The target is an AraC family transcriptional regulator from Blautia, or possibly one domain of it.

Target sequence: MYLQLEVNNIAASANVSPAYLSALFKKNQGISLSDFITSQRISAAARYLTTTTMSLKEISLKCGYANQYYFSTSFKKKMGITPSAYREQHT

Starting binder: MPLSPLEEVLVLLLKLVGEAPGFRRFRRWLSDVYPRSSPRYRRRKRAYAEELRRKAERIRRRAERLPPDQARAVERHLEAVERVLAE

The two are predicted to dock like this:
């Protein structure tokens, strides 16, 4: 609801359709706007790693990952290093 | 193919709007560890908000090259994002 409303509002202000705007984003960014938003889970997790003492297990669960290994794999894929290494570099 | 100045601003604006759920998620998770009244909660929330404000400022600067009507519309969208960040 929030995202679609904002896409509609932005498209209207530019005199383009919401579909055009979504396609523009995907062509330019290489992923859909929906997938981009989903990927923000890793960005939020990175902040959690550096601002709290929560265990990697708890962070993975709060981010909605099936298990810690999948979280660590996804995190490393996006961030280039493991969650534990990231925490050590930034704390 | 190069994007028009308006298209560049629209893509950046969509990225910023798409990041708002991540900010809200972080805020919710942070309250699990620190009370909302605590200095640690406020400082960490502010740090994330300031990161997103810097992205908003980049968009604002690029929008200066747009016709005034379009620049004003972009500013209204940035103000809506700021209201989310201030919460």

Every structure and binding outcome here comes from computation, not from experiment.

What does Lys15→Pro + Ala73→Val do to the starting binder? The pair is computed to be unfavorable. Binder position 15 gives up its hydrogen bond to target Gln29, while Val73 settles against target Ser13. The binder also shifts, and its Asp32 loses a salt bridge to target Lys62. Proline may distort the first helix, though the two edits cannot be judged separately.

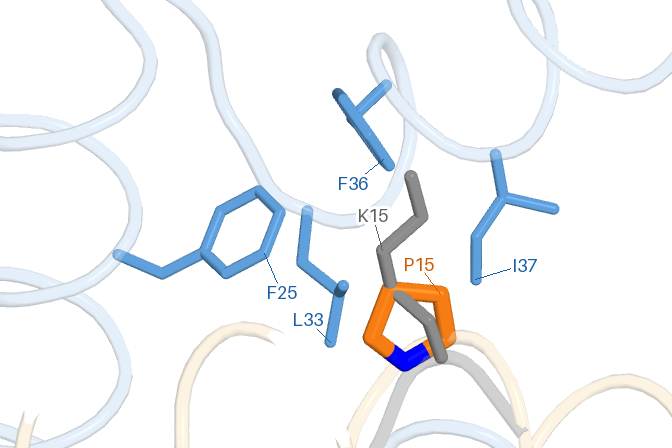
Lys15→Pro near target Phe25, Leu33, Phe36 and Ile37, with the old binder overlaid on the new pose, the old side chain gray, the new one orange and target residues blue. Only one of the repeated predictions is pictured each time, with dashes for its possible hydrogen bonds; the text follows the consensus of the predictions, so the two can differ.

How does Tyr48→Gln fare? This variant is expected to be a much weaker binder, so the starting design remains the parent. Tyr48, on the binder's second helix, rests against target Arg47, whereas glutamine finds no lasting partner. The pose shifts and the salt bridge to target Lys62 disappears, suggesting that the aromatic ring helps seat this end of the binder.

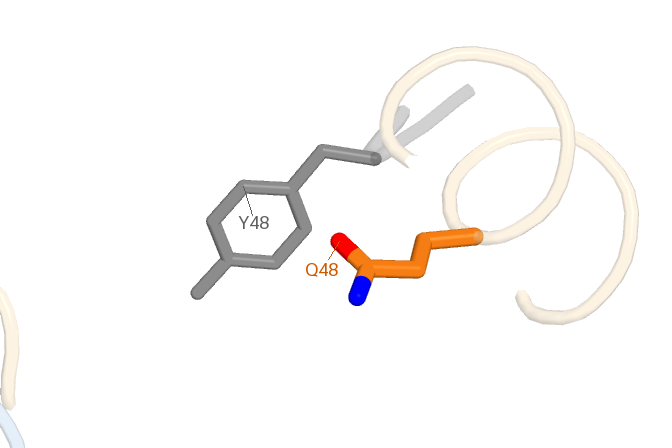
Tyr48→Gln, with the old binder overlaid on the new pose and no target residue close enough to draw.

What about Pro21→Leu, in the first helix? The edit is computed to be favorable, and this variant becomes the parent. Proline has no stable contact, but leucine reaches target Met1 and Ile37. Binder Val84 now meets target Met1 too, and binder Arg25 lies against target Arg41. The gain may come from added hydrophobic contact, from a backbone better suited to a helix, or both.

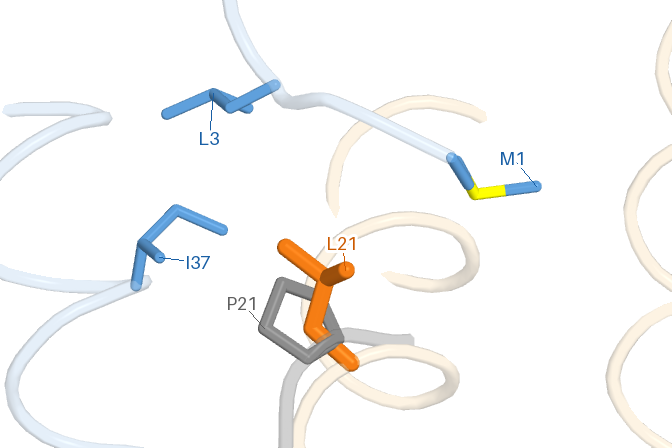
Pro21→Leu beside target Met1, Leu3 and Ile37.

Does shortening that side chain with Leu21→Val matter? Predicted binding is about the same, and the parent keeps leucine. Valine touches target Leu3 instead of Met1 and Ile37, and binder Val84 also lets go of target Met1. Those particular contacts therefore seem unnecessary for the earlier gain.

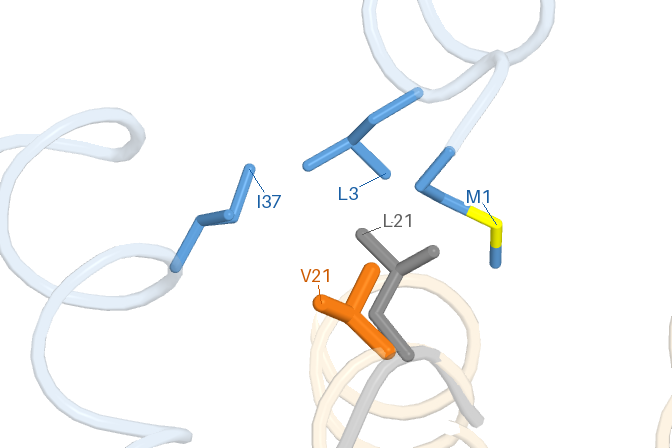
Leu21→Val beside target Met1, Leu3 and Ile37.

What happens with Leu21→Met + Ala73→Leu? The pair is computed to be neutral and is not kept. Binder Met21 lies against target Leu3 and Ile37, and Leu73, on the third helix, meets target Ser13. Leucine, valine and methionine all appear acceptable at binder position 21, which argues against a closely fitted pocket.

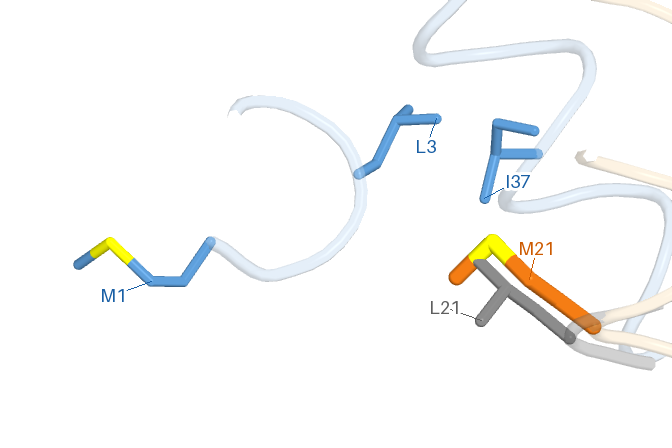
Leu21→Met with target Met1, Leu3 and Ile37.

How does Lys15→Ile + Arg25→Leu compare? It is expected to be a much stronger binder and becomes the parent, carrying Leu21 along. Binder Arg25 holds a positive charge close to target Arg41. Leucine removes that likely repulsion and nestles against target Arg41, Ala44 and Cys63, while nearby binder Arg28 gains a hydrogen bond to the backbone of target Lys62. Binder Ile15 keeps lysine's contact with target Phe25 but drops Gln29 and Phe36. Position 25 offers the clearer chemical explanation, but neither edit is tested alone.

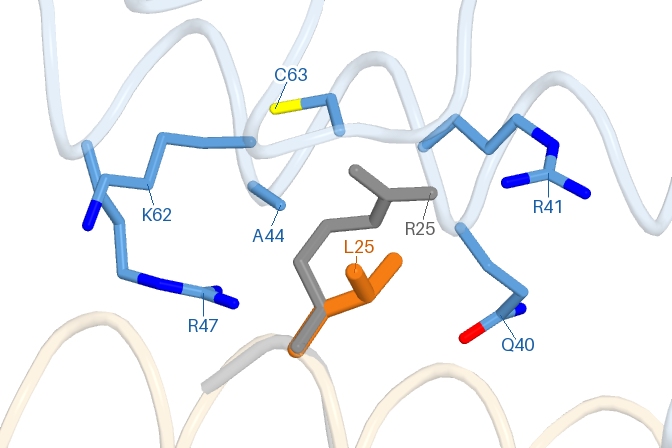
Arg25→Leu near target Arg41, Ala44 and Cys63, with the old binder overlaid on the new pose.

What does reversing a charge with Arg28→Glu do? Computed binding hardly changes, and arginine stays. Glutamate forms a salt bridge with target Lys62 in place of arginine's packing and backbone hydrogen bond to that residue. The two ways of engaging the lysine seem roughly equivalent.

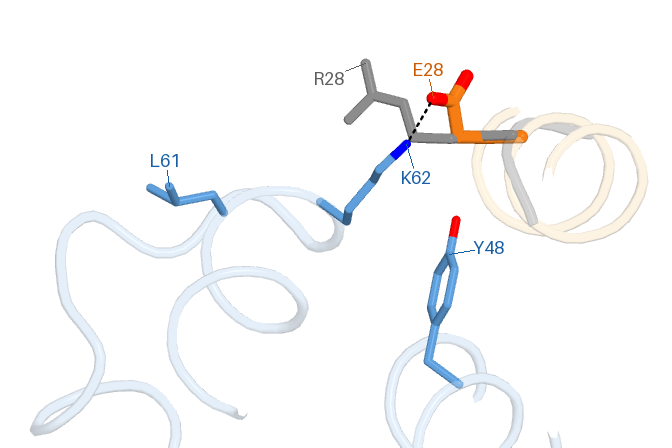
Arg28→Glu near target Tyr48, Leu61 and Lys62.

And Leu25→Glu + Ala73→Ser? Together they are computed to be strongly unfavorable. Binder Glu25 loses leucine's close fit and only grazes target Ala44, Arg47 and Lys62, while binder Trp29 loses its backbone hydrogen bond with target Tyr48. Binder position 73 remains at the fringe of target Ser13. The likelier cause is thus position 25, where nonpolar packing seems more useful than a charge opposite to that of the neighboring target residues.

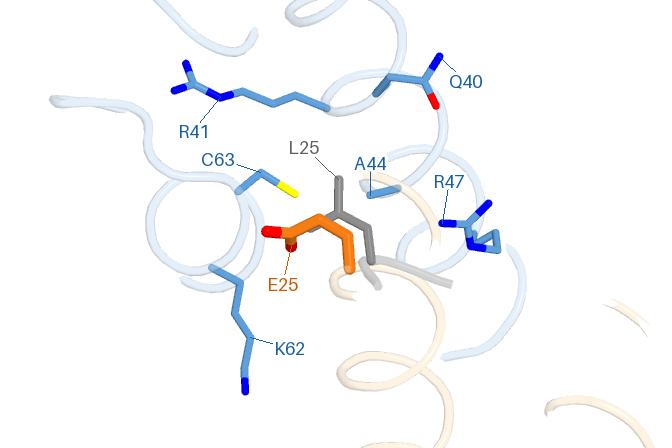
Leu25→Glu among target Arg41, Ala44, Arg47, Lys62 and Cys63.

What is the effect of Glu7→Met? The variant is expected to bind about as well as the parent, which is retained. Methionine cannot reproduce glutamate's hydrogen bond to target Tyr20, but it still rests on target Leu24, now joined by binder Leu3. Either the hydrogen bond contributes little or the extra packing offsets its loss.

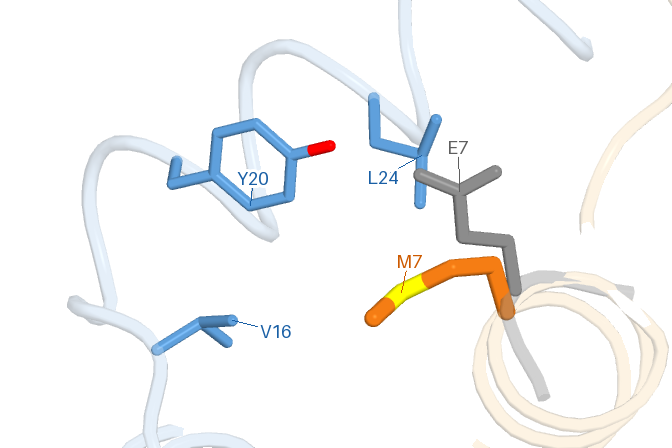
Glu7→Met near target Val16, Tyr20 and Leu24.

Where does Ile15→Glu + Gly18→Ile land? It comes out level with the parent in predicted binding and is set aside. Binder Ile18 fills space against target Leu3, Phe36, Ile37 and Gln40, which glycine only skims. Binder Glu15 trades target Phe25 for Phe36 and a hydrogen bond to Gln29. Both edits could be neutral, or their effects could cancel.

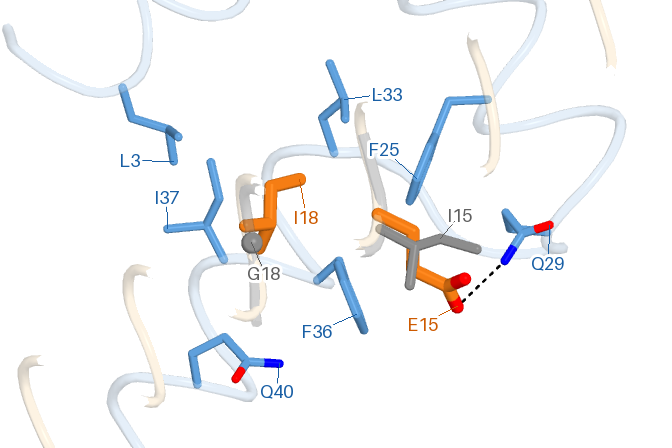
Ile15→Glu + Gly18→Ile with target Leu3, Phe25, Gln29, Phe36, Ile37 and Gln40.

What follows from Glu7→Ala + Leu14→Ile? A weaker binder is expected. Binder Ala7 loses the hydrogen bond to target Tyr20. Binder Leu14 sits among target Val7, Leu21, Phe25 and Leu33, and isoleucine, which branches closer to the backbone, reaches only Leu21 and Phe25 there. Since Glu7→Met gives up the same hydrogen bond at no evident cost, suspicion falls on position 14, although the small alanine could also contribute.

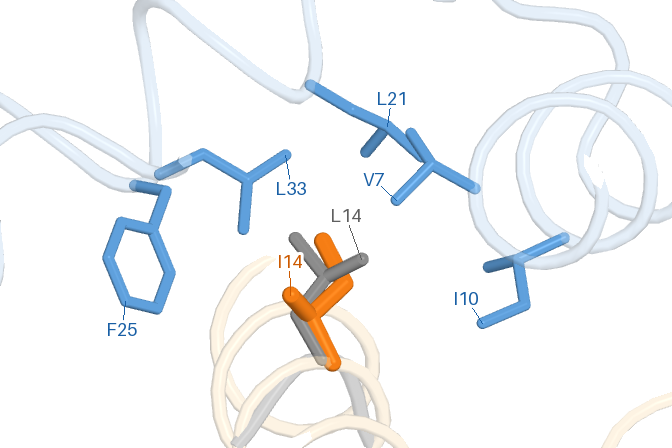
Leu14→Ile among target Val7, Ile10, Leu21, Phe25 and Leu33.

How about Leu14→Trp + Leu21→Ala? This combination is computed to be strongly unfavorable. Binder Trp14 keeps leucine's partners and adds target Ser22, but binder Leu3 and Val11 lose their contacts with target Asn28 and Gln29, respectively. Binder position 21, already loosely engaged in this parent, loses its light contacts as alanine. The bulky ring may disturb how the helix lies, though its effect is not isolated.

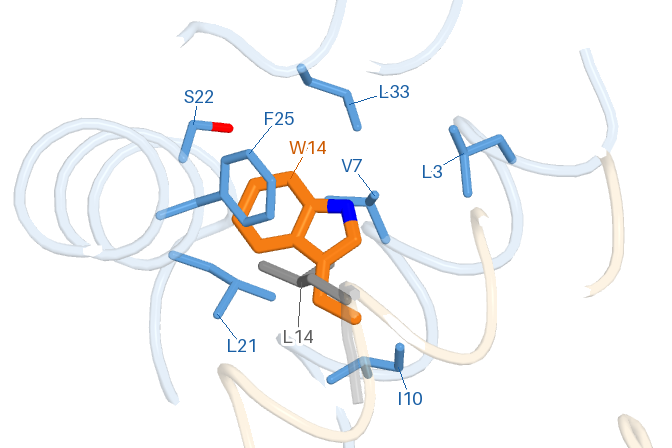
Leu14→Trp among target Val7, Leu21, Ser22, Phe25 and Leu33.

What does Asp32→Leu do near the end of the first helix? The variant is expected to be a much weaker binder. Aspartate makes a hydrogen bond to target Tyr48 and a salt bridge with Lys62. Leucine lies against target Tyr48, Thr52 and Met54 but can make neither polar interaction, and binder Arg28 also stops packing against target Lys62. This single edit suggests that hydrophobic contact cannot stand in for the carboxylate here.

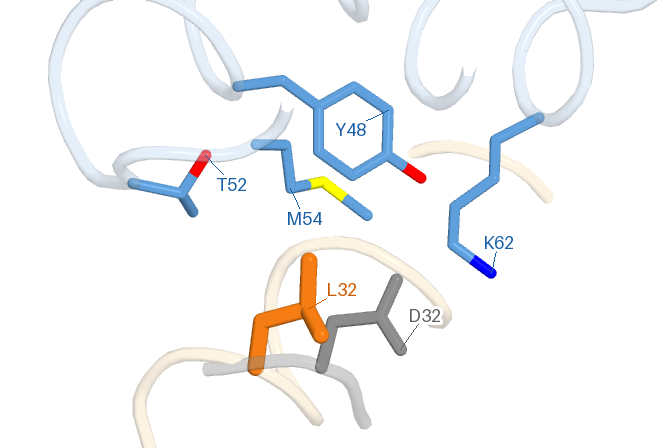
Asp32→Leu beside target Tyr48, Thr52, Met54 and Lys62.

How does the binder take Leu14→Phe + Leu21→Arg? The computed effect is strongly unfavorable. Binder Phe14 picks up target Leu3 and Ile10 but leaves target Leu21. Binder Arg21 meets target Met1 and Tyr2 and forms a salt bridge with Glu6. These contacts do not readily explain so large a loss, and either a poorly fitting ring or a charge beside nonpolar residues could be responsible.

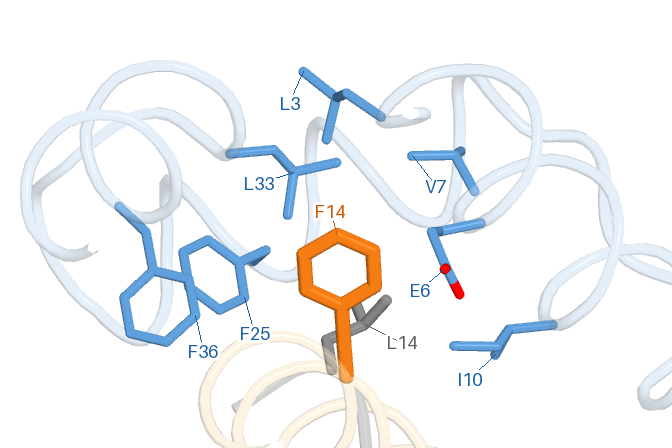
Leu14→Phe with target Leu3, Val7, Ile10, Phe25 and Leu33.

What comes of Gly18→Trp on its own? A much weaker binder is expected. Where glycine only brushes the surface, tryptophan presses against target Leu3, Glu6, Val7, Phe36 and Ile37. Isoleucine is tolerated here alongside Ile15→Glu, so there appears to be some room, but perhaps too little for a rigid double ring. More contact need not mean a better fit.

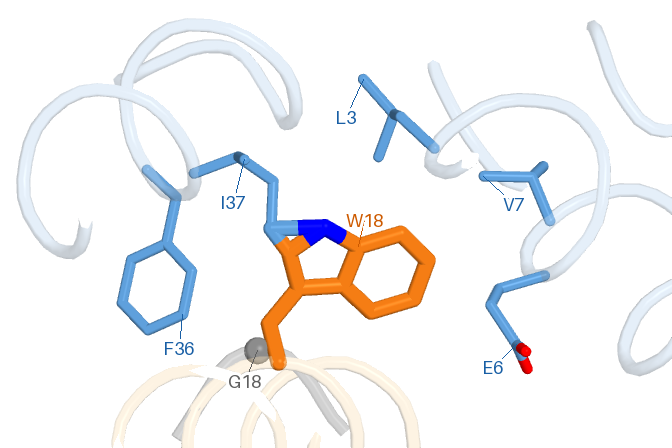
Gly18→Trp among target Leu3, Glu6, Val7, Phe36 and Ile37.

Does Leu3→Ile + Val33→Leu make a difference? The pair is computed to be neutral, and the parent stands. In the binder's opening loop, Ile3 loosens leucine's contact with target Asn28. At the far end of the helix, Leu33 skirts target Thr51 and Thr52 just as valine does. Both positions lie at the rim of the interface, which probably explains their tolerance.

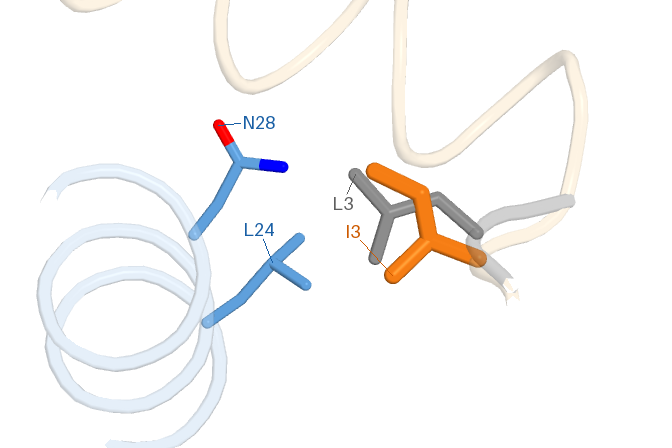
Leu3→Ile near target Leu24 and Asn28.

What about moving a side-chain branch with Ile15→Leu? Expected binding is essentially unchanged, so isoleucine stays. Leucine keeps the contact with target Phe25 and extends to Gln29 and Phe36. The wider reach brings no evident benefit, suggesting that this position is not very particular about shape.

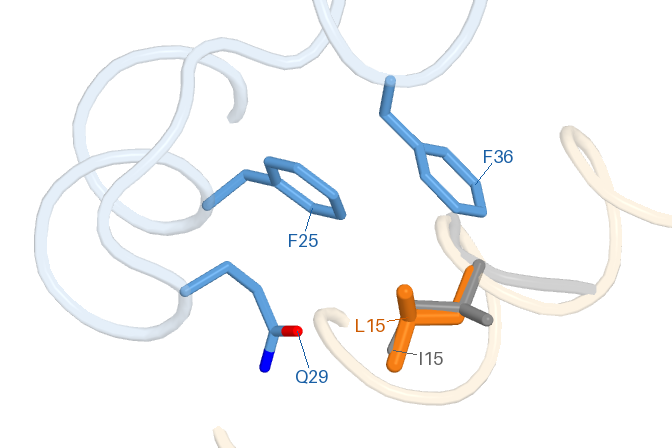
Ile15→Leu beside target Phe25, Gln29 and Phe36.

How does Leu6→Thr + Val17→Arg turn out? It is computed to be on a par with the parent and is not adopted. Binder position 6 only grazes target Ala14 either way. Binder Arg17 gains a salt bridge with target Glu6 but gives up valine's contacts with target Tyr2 and Leu3, plausibly an even trade.

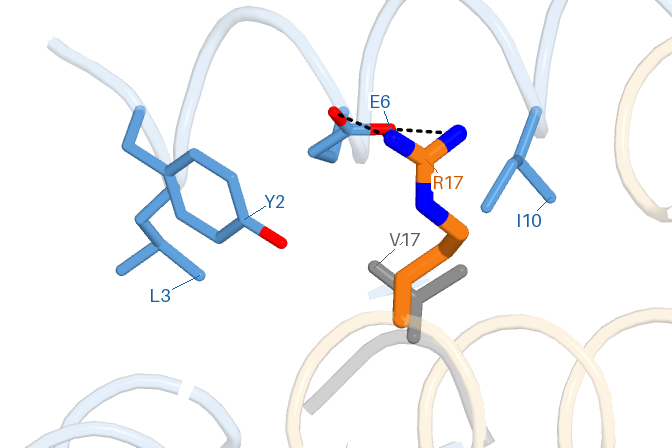
Val17→Arg near target Tyr2, Leu3, Glu6 and Ile10.

The best design overall carries Lys15→Ile + Pro21→Leu + Arg25→Leu and is expected to be a much stronger binder than the starting design, with a confidently predicted interface.

Final binder: MPLSPLEEVLVLLLILVGEALGFRLFRRWLSDVYPRSSPRYRRRKRAYAEELRRKAERIRRRAERLPPDQARAVERHLEAVERVLAE

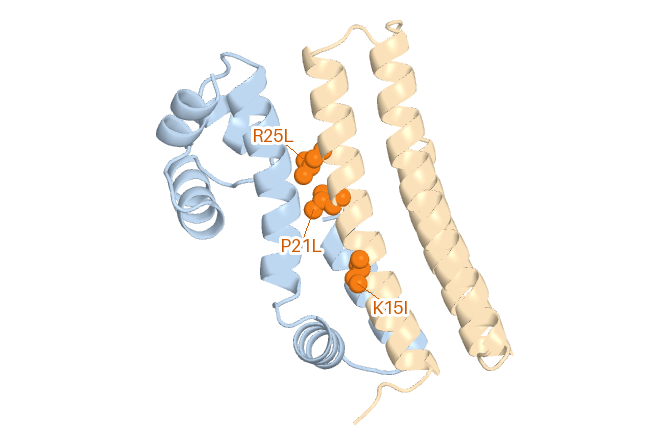
The final complex, with the target pale blue, the binder pale orange and the side chains that differ from the start as orange spheres.

For this target, the predictions favor a long helix that lays medium-sized hydrophobic side chains along the surface. Binder Leu10, Val11 and Leu14 cover the patch around target Leu21, Leu24 and Phe25, and binder Leu25 sits against target Arg41, Ala44 and Cys63. Leucine is the best-supported choice at binder positions 14 and 25. Designs with isoleucine or an aromatic ring at 14, or either charge at 25, all fare worse, although each comparison includes a second edit. Binder position 21 accepts leucine, valine or methionine, and position 15 does equally well with isoleucine or leucine.

Farther along the helix, the predictions favor aspartate at binder position 32, paired with target Tyr48 and Lys62, while position 28 can engage that lysine as arginine or glutamate. Binder Phe26 and Trp29 supply aromatic contact around target Arg47, and binder His77 hydrogen-bonds to target Ser13, though no variant tests these three. The changes to avoid are proline at binder position 21 and probably 15, tryptophan at 18, leucine in place of Asp32, and glutamine in place of the binder's own Tyr48.